Minibinder variants against a Microgenomates GIY-YIG domain-containing protein

A tyrosine on a strand is the landmark of this site, offering both an aromatic face and a hydrogen-bonding hydroxyl. It belongs to the target, a GIY-YIG domain-containing protein from the Microgenomates group, whose helices and loops add further aromatic and charged residues to the surface. All structures and binding effects described here were inferred by computation, and none was measured.

Target sequence, possibly one domain of the protein: MPFFIYILRTSSNTLYVGQTNNLEKRLKEHRKSSLKSAKYLRYFSSFALVYSEKYQTRKEAVTREIQLKSWTKAKKEALVNSKSTLSNQKAPRGK

Starting binder, a 92-residue helical minibinder: HNEVTQQVAIDRMLMMYQEALDKVEDNGLKLDEKSAKEALDFYDLVLKNDRFDKKTKKYAKKLKRILKKFIKKVKKGEINEGELTKFFLMPQ

Modelled complex:
Amino acid sequence: MPFFIYILRTSSNTLYVGQTNNLEKRLKEHRKSSLKSAKYLRYFSSFALVYSEKYQTRKEAVTREIQLKSWTKAKKEALVNSKSTLSNQKAPRGK
Amino acid sequence: HNEVTQQVAIDRMLMMYQEALDKVEDNGLKLDEKSAKEALDFYDLVLKNDRFDKKTKKYAKKLKRILKKFIKKVKKGEINEGELTKFFLMPQ
């Protein structure tokens, strides 16, 4: 079962880092279930998936998630912008 | 049982923390009062609401304390990029 880290861009132009073993399901959860049950959670209107990486182990994915969560926005933006150029995943495999 | 609701609340509290920091970074190291106030107000609502368990409330207290420290440093002009990196890491 693969593990994903992902970055969402919110309507407030915030970059949020998450980790999951089912990216499509997790994105649906972010859009739906909690917003209807919590008043303040409704204020996040929309988001876009702007980056993801796939890992074979949970340990690798969690390590990367912690690293990305520690980055400034500028550093996260640089990663997101590099996905269509020289960005090979920072996963252990491939380099 | 509300385990998913607790985890989503934790995620949202961290999203609001990161928004406040992102806005300072985007605004030339100036505080965005609206995003900061919204985050602090939400943490206080989590702390008052019995729907949230002790683990969730403990996280709200942590984020509130860290964010208040960050706000104080921004207002004093004591934030640079190195300090900003430290604050992005602190919720870990």
């Amino acid at each position: 079962m693969p593990f994903f880290i992902y970055i969402l861009r919110t309507s407030s132009n915030t970059l949020y880092v998450g980790q999951t073993n089912n990216l499509e399901k997790r994105l649906k959860e972010h859009r739906k279930s909690s917003l209807k049950s919590a008043k303040y959670l409704r204020y996040f209107s929309s988001f876009a998936l702007v980056y993801s990486e796939k890992y074979q182990t949970r340990k690798e994915a969690v390590t990367r998630e912690i690293q990305l969560k520690s980055w400034t926005k500028a550093k996260k933006e640089a990663l997101v912008n590099s996905k269509s150029t020289l960005s090979n995943q920072k996963a252990p495999r491939g380099k | 049982h509300n385990e998913v609701t607790q985890q989503v609340a934790i995620d949202r509290m961290l999203m609001m923390y990161q928004e406040a920091l992102d806005k300072v970074e985007d605004n030339g190291l100036k505080l965005d009062e609206k995003s900061a106030k919204e985050a602090l107000d939400f943490y206080d609502l989590v702390l008052k609401n019995d729907r949230f368990d002790k683990k969730t409330k403990k996280y709200a207290k942590k984020l509130k304390r860290i964010l208040k420290k960050f706000i104080k440093k921004v207002k004093k002009g004591e934030i640079n990029e190195g300090e900003l990196t430290k604050f992005f890491l602190m919720p870990q």

At the start, binder helix 1 supplied most of the interface. Its L14 and M15 lay against that tyrosine, target Y16, while its D11 and D26 formed salt bridges with target R26 and K73, respectively. Binder helix 2 met target Y40, and helix 4 met target S70 and T72. Every mutation was made in the binder, on the best design so far, and judged against that design.

Trial 1. The predicted outcome of D26T for engagement of the target was no real change. On binder helix 1, D26 had formed a salt bridge with target K73, which the neutral threonine only grazed. Binder D22 also lost its hydrogen bond to the backbone of target L15, and binder F88 left target S70 and T72. The charge pair appeared dispensable here, and the starting design was retained.

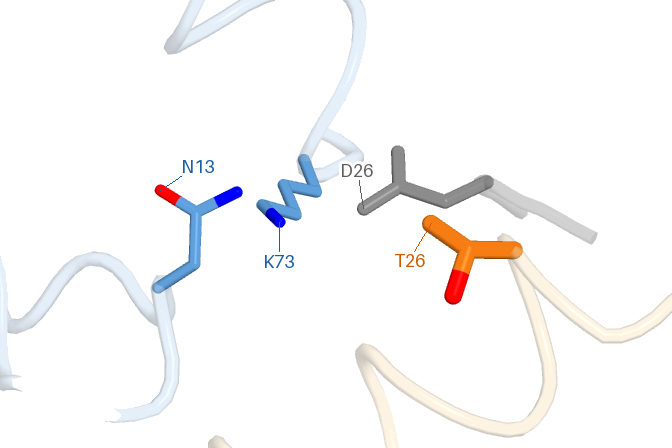
D26T is shown with target N13 and K73, with the old side chain gray, the new one orange and target residues blue. The close-ups each come from a single predicted structure, whose polar contacts are dashed; the text follows the consensus of the predictions, so the two can differ.

Trial 2. My read on D22E was a probable large gain in predicted affinity. On helix 1, D22 had touched target K73 and hydrogen-bonded to the backbone of target L15. Glutamate kept both, reached target T14 and formed a salt bridge with K73. The pose shifted, bringing binder Q18 against target Y16 and binder R12 to the backbone of target S45. The extra methylene may have let the helix settle better while holding the L15 bond. D22E was carried forward.

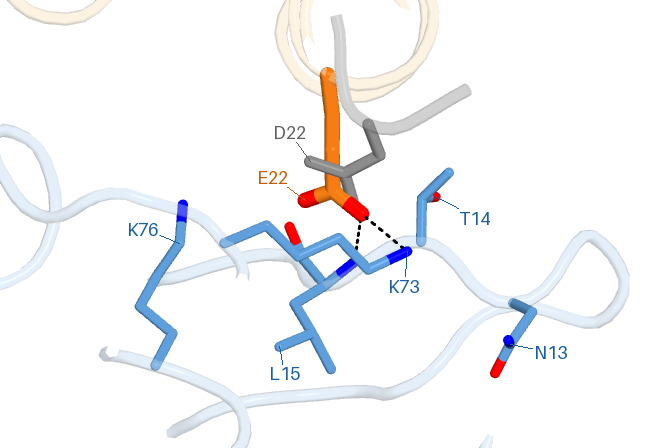
D22E is shown with target N13, T14, L15, K73 and K76.

Trial 3. The L14D variant was set against the best design so far, and its computed binding was about the same. Both leucine and aspartate rested against target Y16 from helix 1, while some hydrogen bonds rearranged elsewhere. Tolerance of a charge suggested that this position lay partly in solvent, where a hydrophobic side chain earned little. L14 stayed.

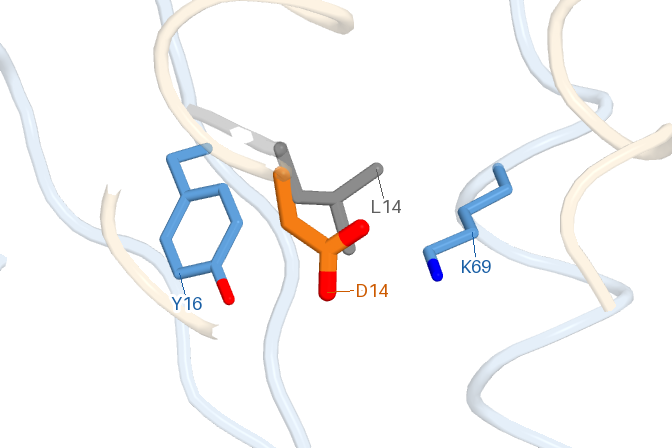
L14D is shown with target Y16 and K69.

Trial 4. Binding was modelled for the M16F variant, and the result was a loss relative to the best design so far. M16, on helix 1, had touched target Y43, whereas phenylalanine met target Y40, Y43 and F44. However, the pose moved, and binder F42 came away from target Y43 and F44. The rigid ring may have competed with F42 for an aromatic patch that flexible methionine could share. M16 was kept.

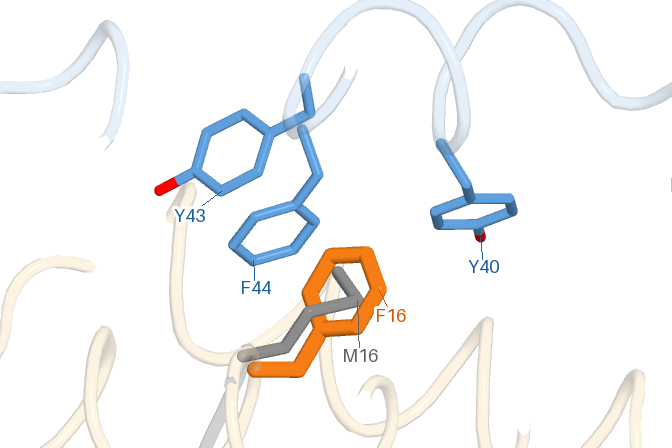
M16F is shown with target Y40, Y43 and F44.

Trial 5. The sequence containing E22M was predicted to bind the target far more loosely. E22 had tied helix 1 to target T14, L15 and K73, but the variant could not be placed reliably, so its contacts were unknown. Methionine has length without a comparable polar tip, and an inability to hydrogen-bond to the target L15 backbone was a plausible cause. E22 remained.

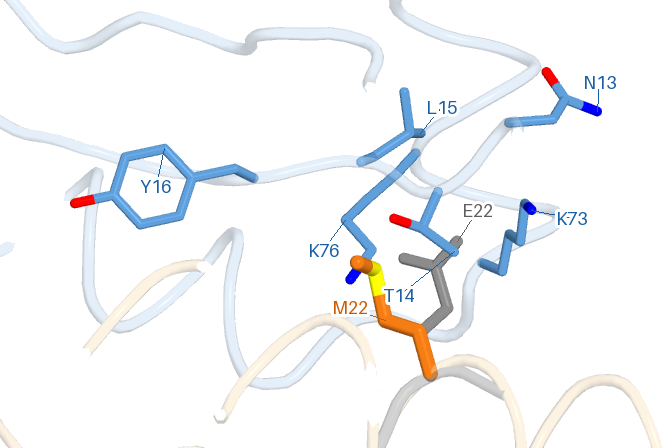
E22M, laid onto the earlier design's pose, is shown with target N13, T14, L15, Y16, K73 and K76.

Trial 6. For the binder carrying Q18S, the modelled association was disfavored relative to the best design so far. From helix 1, Q18 had lain against target Y16 and hydrogen-bonded to the backbone of target V17. Serine scarcely reached the tyrosine and made no such bond. Although still polar, it was probably too short to span the gap to the strand, and it was not adopted.

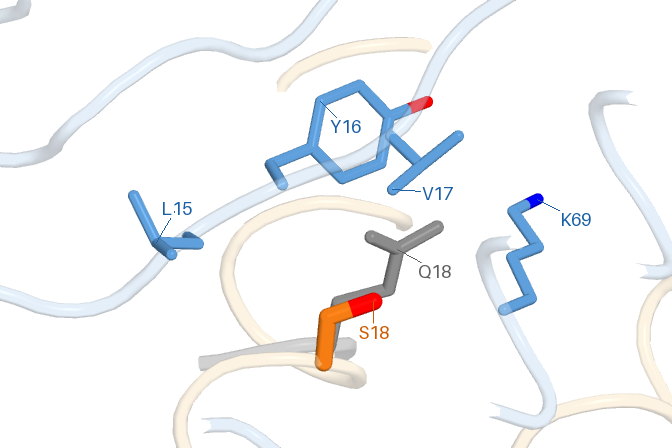
Q18S is shown with target L15, Y16, V17 and K69.

Trial 7. The computed outcome of E38K for engagement of the target was an improvement. On helix 2, E38 had only brushed target Y43. Lysine lay against that ring and hydrogen-bonded to target S45, while binder M16 gained contact with target F44. Its long aliphatic stem likely suited the tyrosine, leaving the terminal amine free to donate a hydrogen bond. E38K was carried forward alongside D22E.

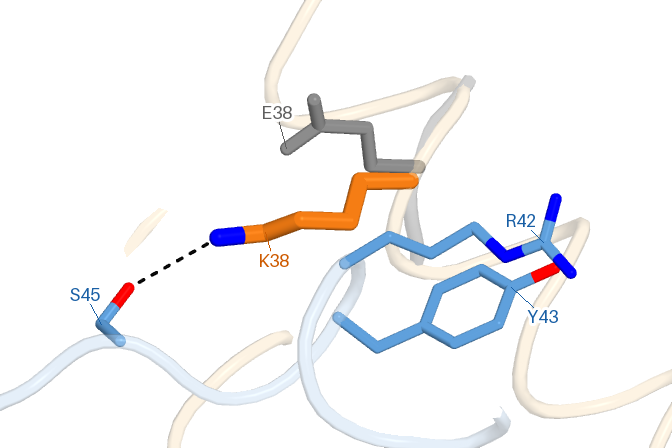
E38K is shown with target R42, Y43 and S45.

Trial 8. I read I71V as probably making no real difference to predicted affinity. Neither residue kept up any contact with the target from this position on helix 3. Both are branched and hydrophobic, so trimming one carbon presumably left the binder's fold much as it was. I71 stayed.

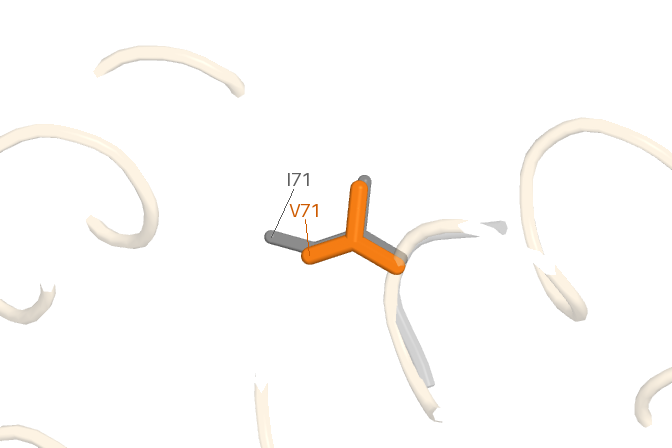
I71V is shown with no target residue near enough to be drawn.

Trial 9. Set against the best design so far, the L45P variant was far inferior in predicted binding. L45, on helix 2, had nestled against target K39, Y40 and Y43, and proline retained only Y40. Binder R12 also traded target F44 and S45 for other partners. Proline offers less hydrophobic reach and lacks the backbone NH that a helix uses, so lost packing and helix distortion could both have contributed. The mutation was dropped.

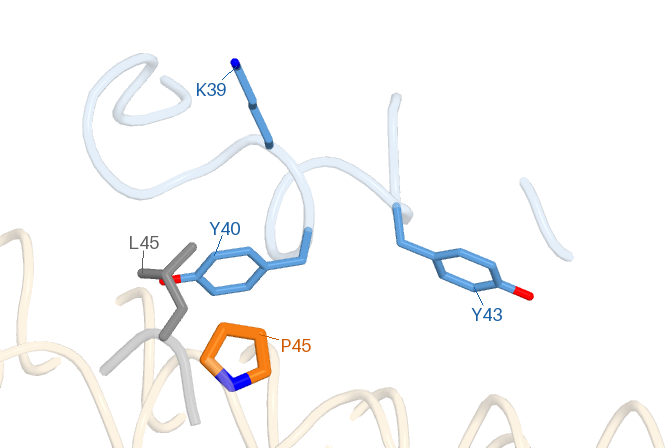
L45P is shown with target K39, Y40 and Y43.

Trial 10. Binding was computed for the E22Q variant, and the result was parity with the best design so far. Glutamine gave up the salt bridge to target K73 but still touched target T14 and K73, and it lay against target L15 while preserving the hydrogen bond to its backbone. This implied that reach and a polar tip mattered more than charge. E22 was retained.

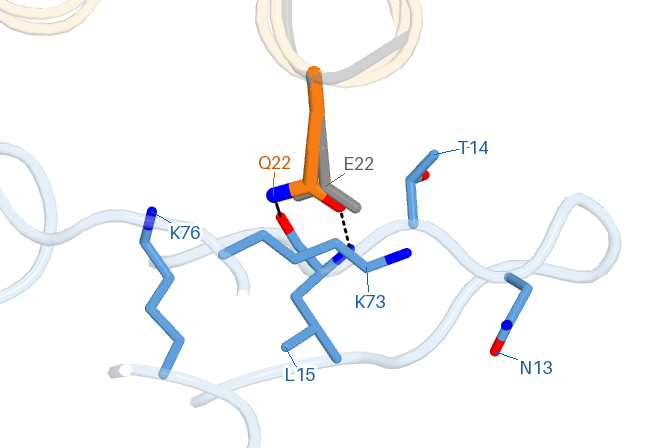
E22Q is shown with target N13, T14, L15, K73 and K76.

Trial 11. The sequence containing T85L was expected to bind more loosely. Threonine and leucine both met target S70 from helix 4, so the local contact did not explain the loss. Elsewhere, binder K38 lost its hydrogen bond to target S45 and binder E25 its packing against target K73, although binder R51 gained a bond to target Y40. The larger side chain may have nudged the wider interface. T85 stayed.

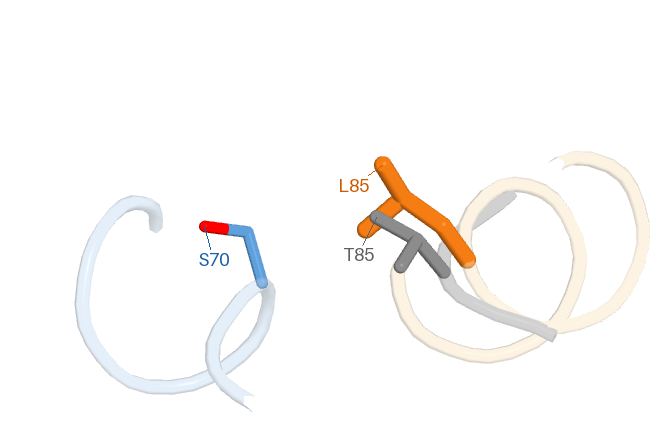
T85L is shown with target S70.

Trial 12. With R12W, the predicted association was less favorable than for the best design so far. On helix 1, R12 had stretched along target H30, F44 and F47 and hydrogen-bonded to the backbone of target S45. Tryptophan touched only target L35 and F44, and binder F42 lost its contact with F44. A stiff indole seemed a poor substitute for a flexible chain ending in hydrogen-bond donors. R12 was kept.

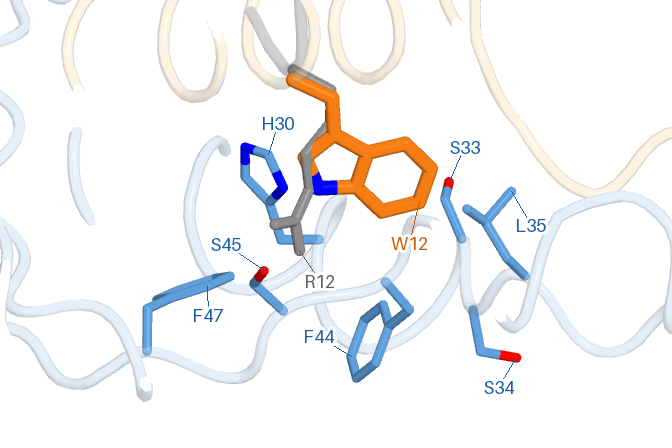
R12W is shown with target H30, S33, S34, L35, F44, S45 and F47.

Trial 13. The modelled outcome of L89F was a large loss of engagement. L89, on helix 4, had fitted against target I66 and K69, whereas phenylalanine sat at target S70. Binder Q18 lost its bond to the target V17 backbone, and the salt bridge from binder E22 moved from target K73 to K76. The ring probably could not occupy the leucine's niche, with effects extending to helix 1. It was not adopted.

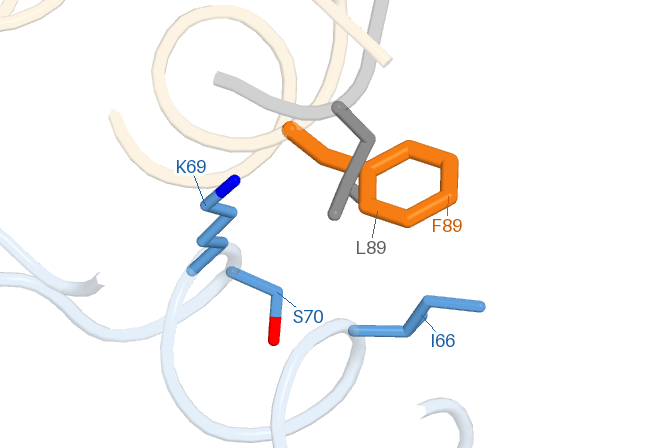
L89F is shown with target I66, K69 and S70.

Trial 14. My read on E22D, which restored the starting residue, was a probable large loss in predicted affinity. Aspartate still touched target T14 and K73 and bonded to the target L15 backbone, but lacked the salt bridge. Glutamine had lacked it too without penalty, so the contacts alone did not account for the result. The shorter side chain may have made the backbone bond with poorer geometry. E22 remained.

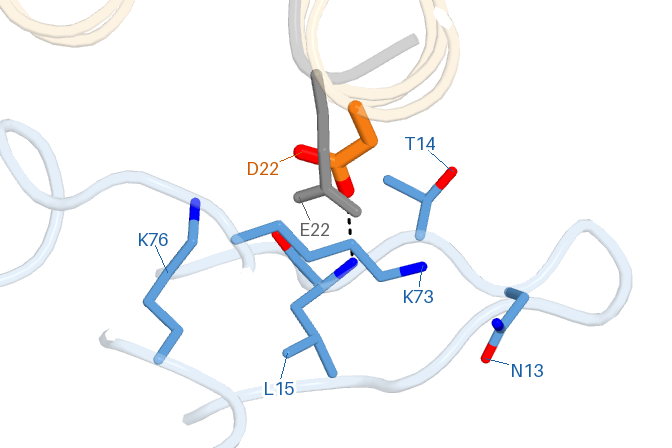
E22D is shown with target N13, T14, L15, K73 and K76.

Trial 15. The K38V variant was compared with the best design so far, and its computed binding was far inferior. Valine touched target Y40 and Y43 from helix 2 but could not reproduce the lysine's hydrogen bond to target S45. Binder R12 also lost its bond to the S45 backbone and its packing against target H30 and F47. Hydrophobic contact alone appeared insufficient at this position, and K38 stayed.

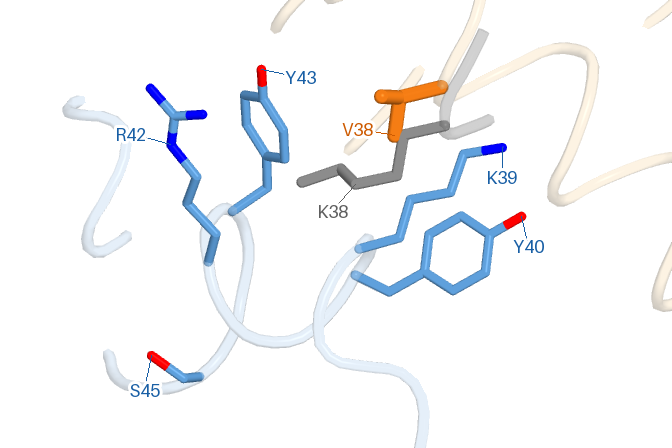
K38V is shown with target K39, Y40, R42, Y43 and S45.

Trial 16. Binding was modelled for L89E, and the result was a large loss relative to the best design so far. Like phenylalanine, glutamate left target I66 and K69 for S70. On helix 1, binder Q7 and R12 lost packing as well. A carboxylate probably suited neither the isoleucine nor the lysine's aliphatic stem, and it formed no compensating salt bridge with target K69. L89 was kept.

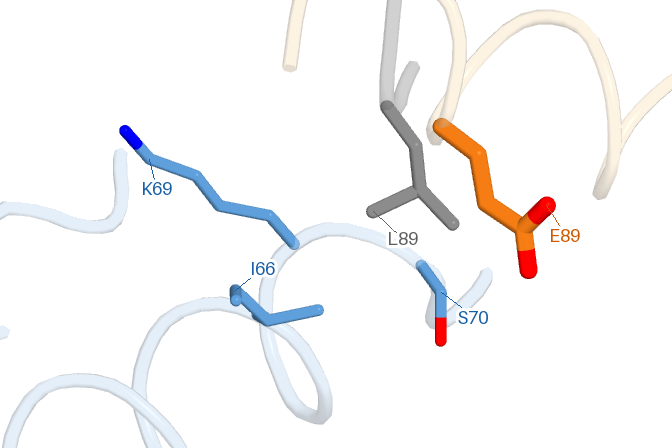
L89E is shown with target I66, K69 and S70.

Trial 17. The sequence containing M15Y was predicted to bind much more loosely. M15 had rested against target Y16 and F47 from helix 1. No trustworthy arrangement of the variant complex emerged, which left the explanation tentative: a bulky ring with a hydroxyl may not have fitted where methionine could bend around aromatic neighbors. M15 stayed.

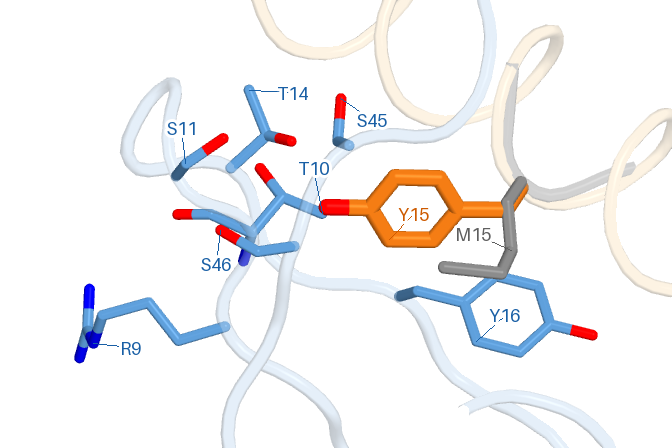
M15Y, laid onto the earlier design's pose, is shown with target R9, T10, S11, T14, Y16, S45 and S46.

Trial 18. For the binder carrying L45A, the computed association was strongly disfavored. Where leucine had covered target K39, Y40 and Y43, alanine merely skimmed Y40. Binder R12 and K38 both lost their hydrogen bonds at target S45, and binder F42 left target Y43. Because alanine favors helices, this pointed to missing hydrophobic bulk as a cause shared with L45P. L45 was retained.

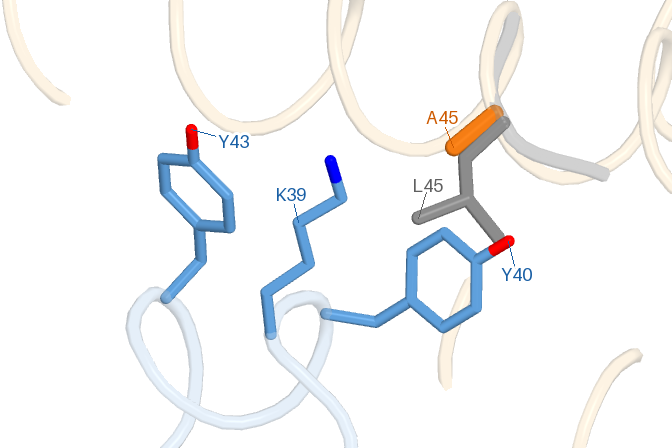
L45A is shown with target K39, Y40 and Y43.

Trial 19. The predicted outcome of K23L for engagement of the target was essentially no change. Lysine and leucine each touched target T14 from helix 1, suggesting that an aliphatic stretch sufficed and the charge added little. Binder E22 gained a salt bridge to target K76 and binder E25 left target T72, with no evident net effect. K23 stayed.

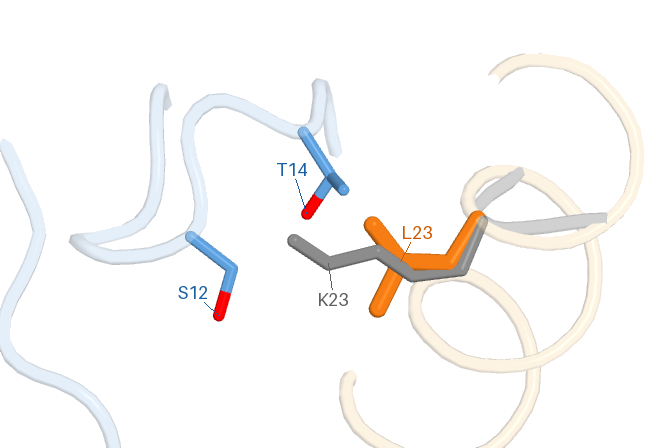
K23L is shown with target S12 and T14.

The best design overall carried D22E and E38K. It ranked far above the start in predicted binding, and its interface was modelled with confidence.

Final sequence: HNEVTQQVAIDRMLMMYQEALEKVEDNGLKLDEKSAKKALDFYDLVLKNDRFDKKTKKYAKKLKRILKKFIKKVKKGEINEGELTKFFLMPQ

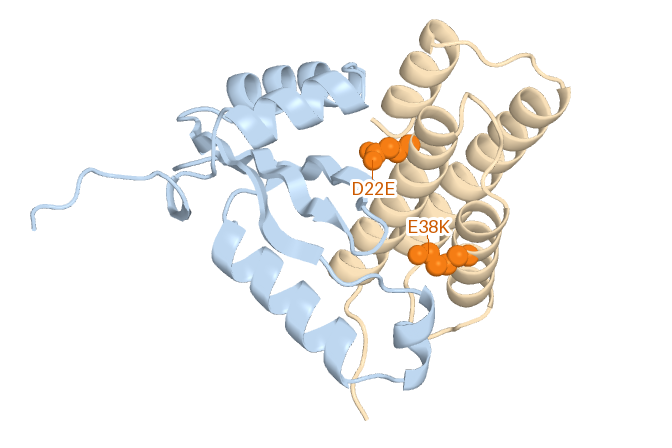
The whole final complex is shown with the target pale blue, the binder pale orange and the side chains from D22E and E38K as orange spheres.

Along the target's strand, the predictions favored polar side chains long enough to reach the backbone: glutamate or glutamine at binder position 22 for target L15, and glutamine at 18 for target V17. Against the aromatic surface of target Y16, Y43, F44 and F47, they favored flexible methionines at binder positions 15 and 16, together with arginine at 12 and lysine at 38, whose tips hydrogen-bonded at target S45. Leucine was preferred at binder position 45, against target K39, Y40 and Y43, and at 89, against target I66 and K69.

The predictions argued against the aromatic replacements tried at binder positions 12, 15, 16 and 89, and against shorter side chains at 18, 22, 38 and 45. They also disfavored methionine at 22, proline at 45, leucine in place of threonine at 85 and glutamate at 89. Binder positions 14, 23, 26 and 71 each tolerated the one substitution tried, and either salt bridge to target K73 could be given up in the design where it was tested. Overall, the predictions rewarded reach, hydrogen bonding and well-fitted aliphatic packing more than charge pairing or added bulk.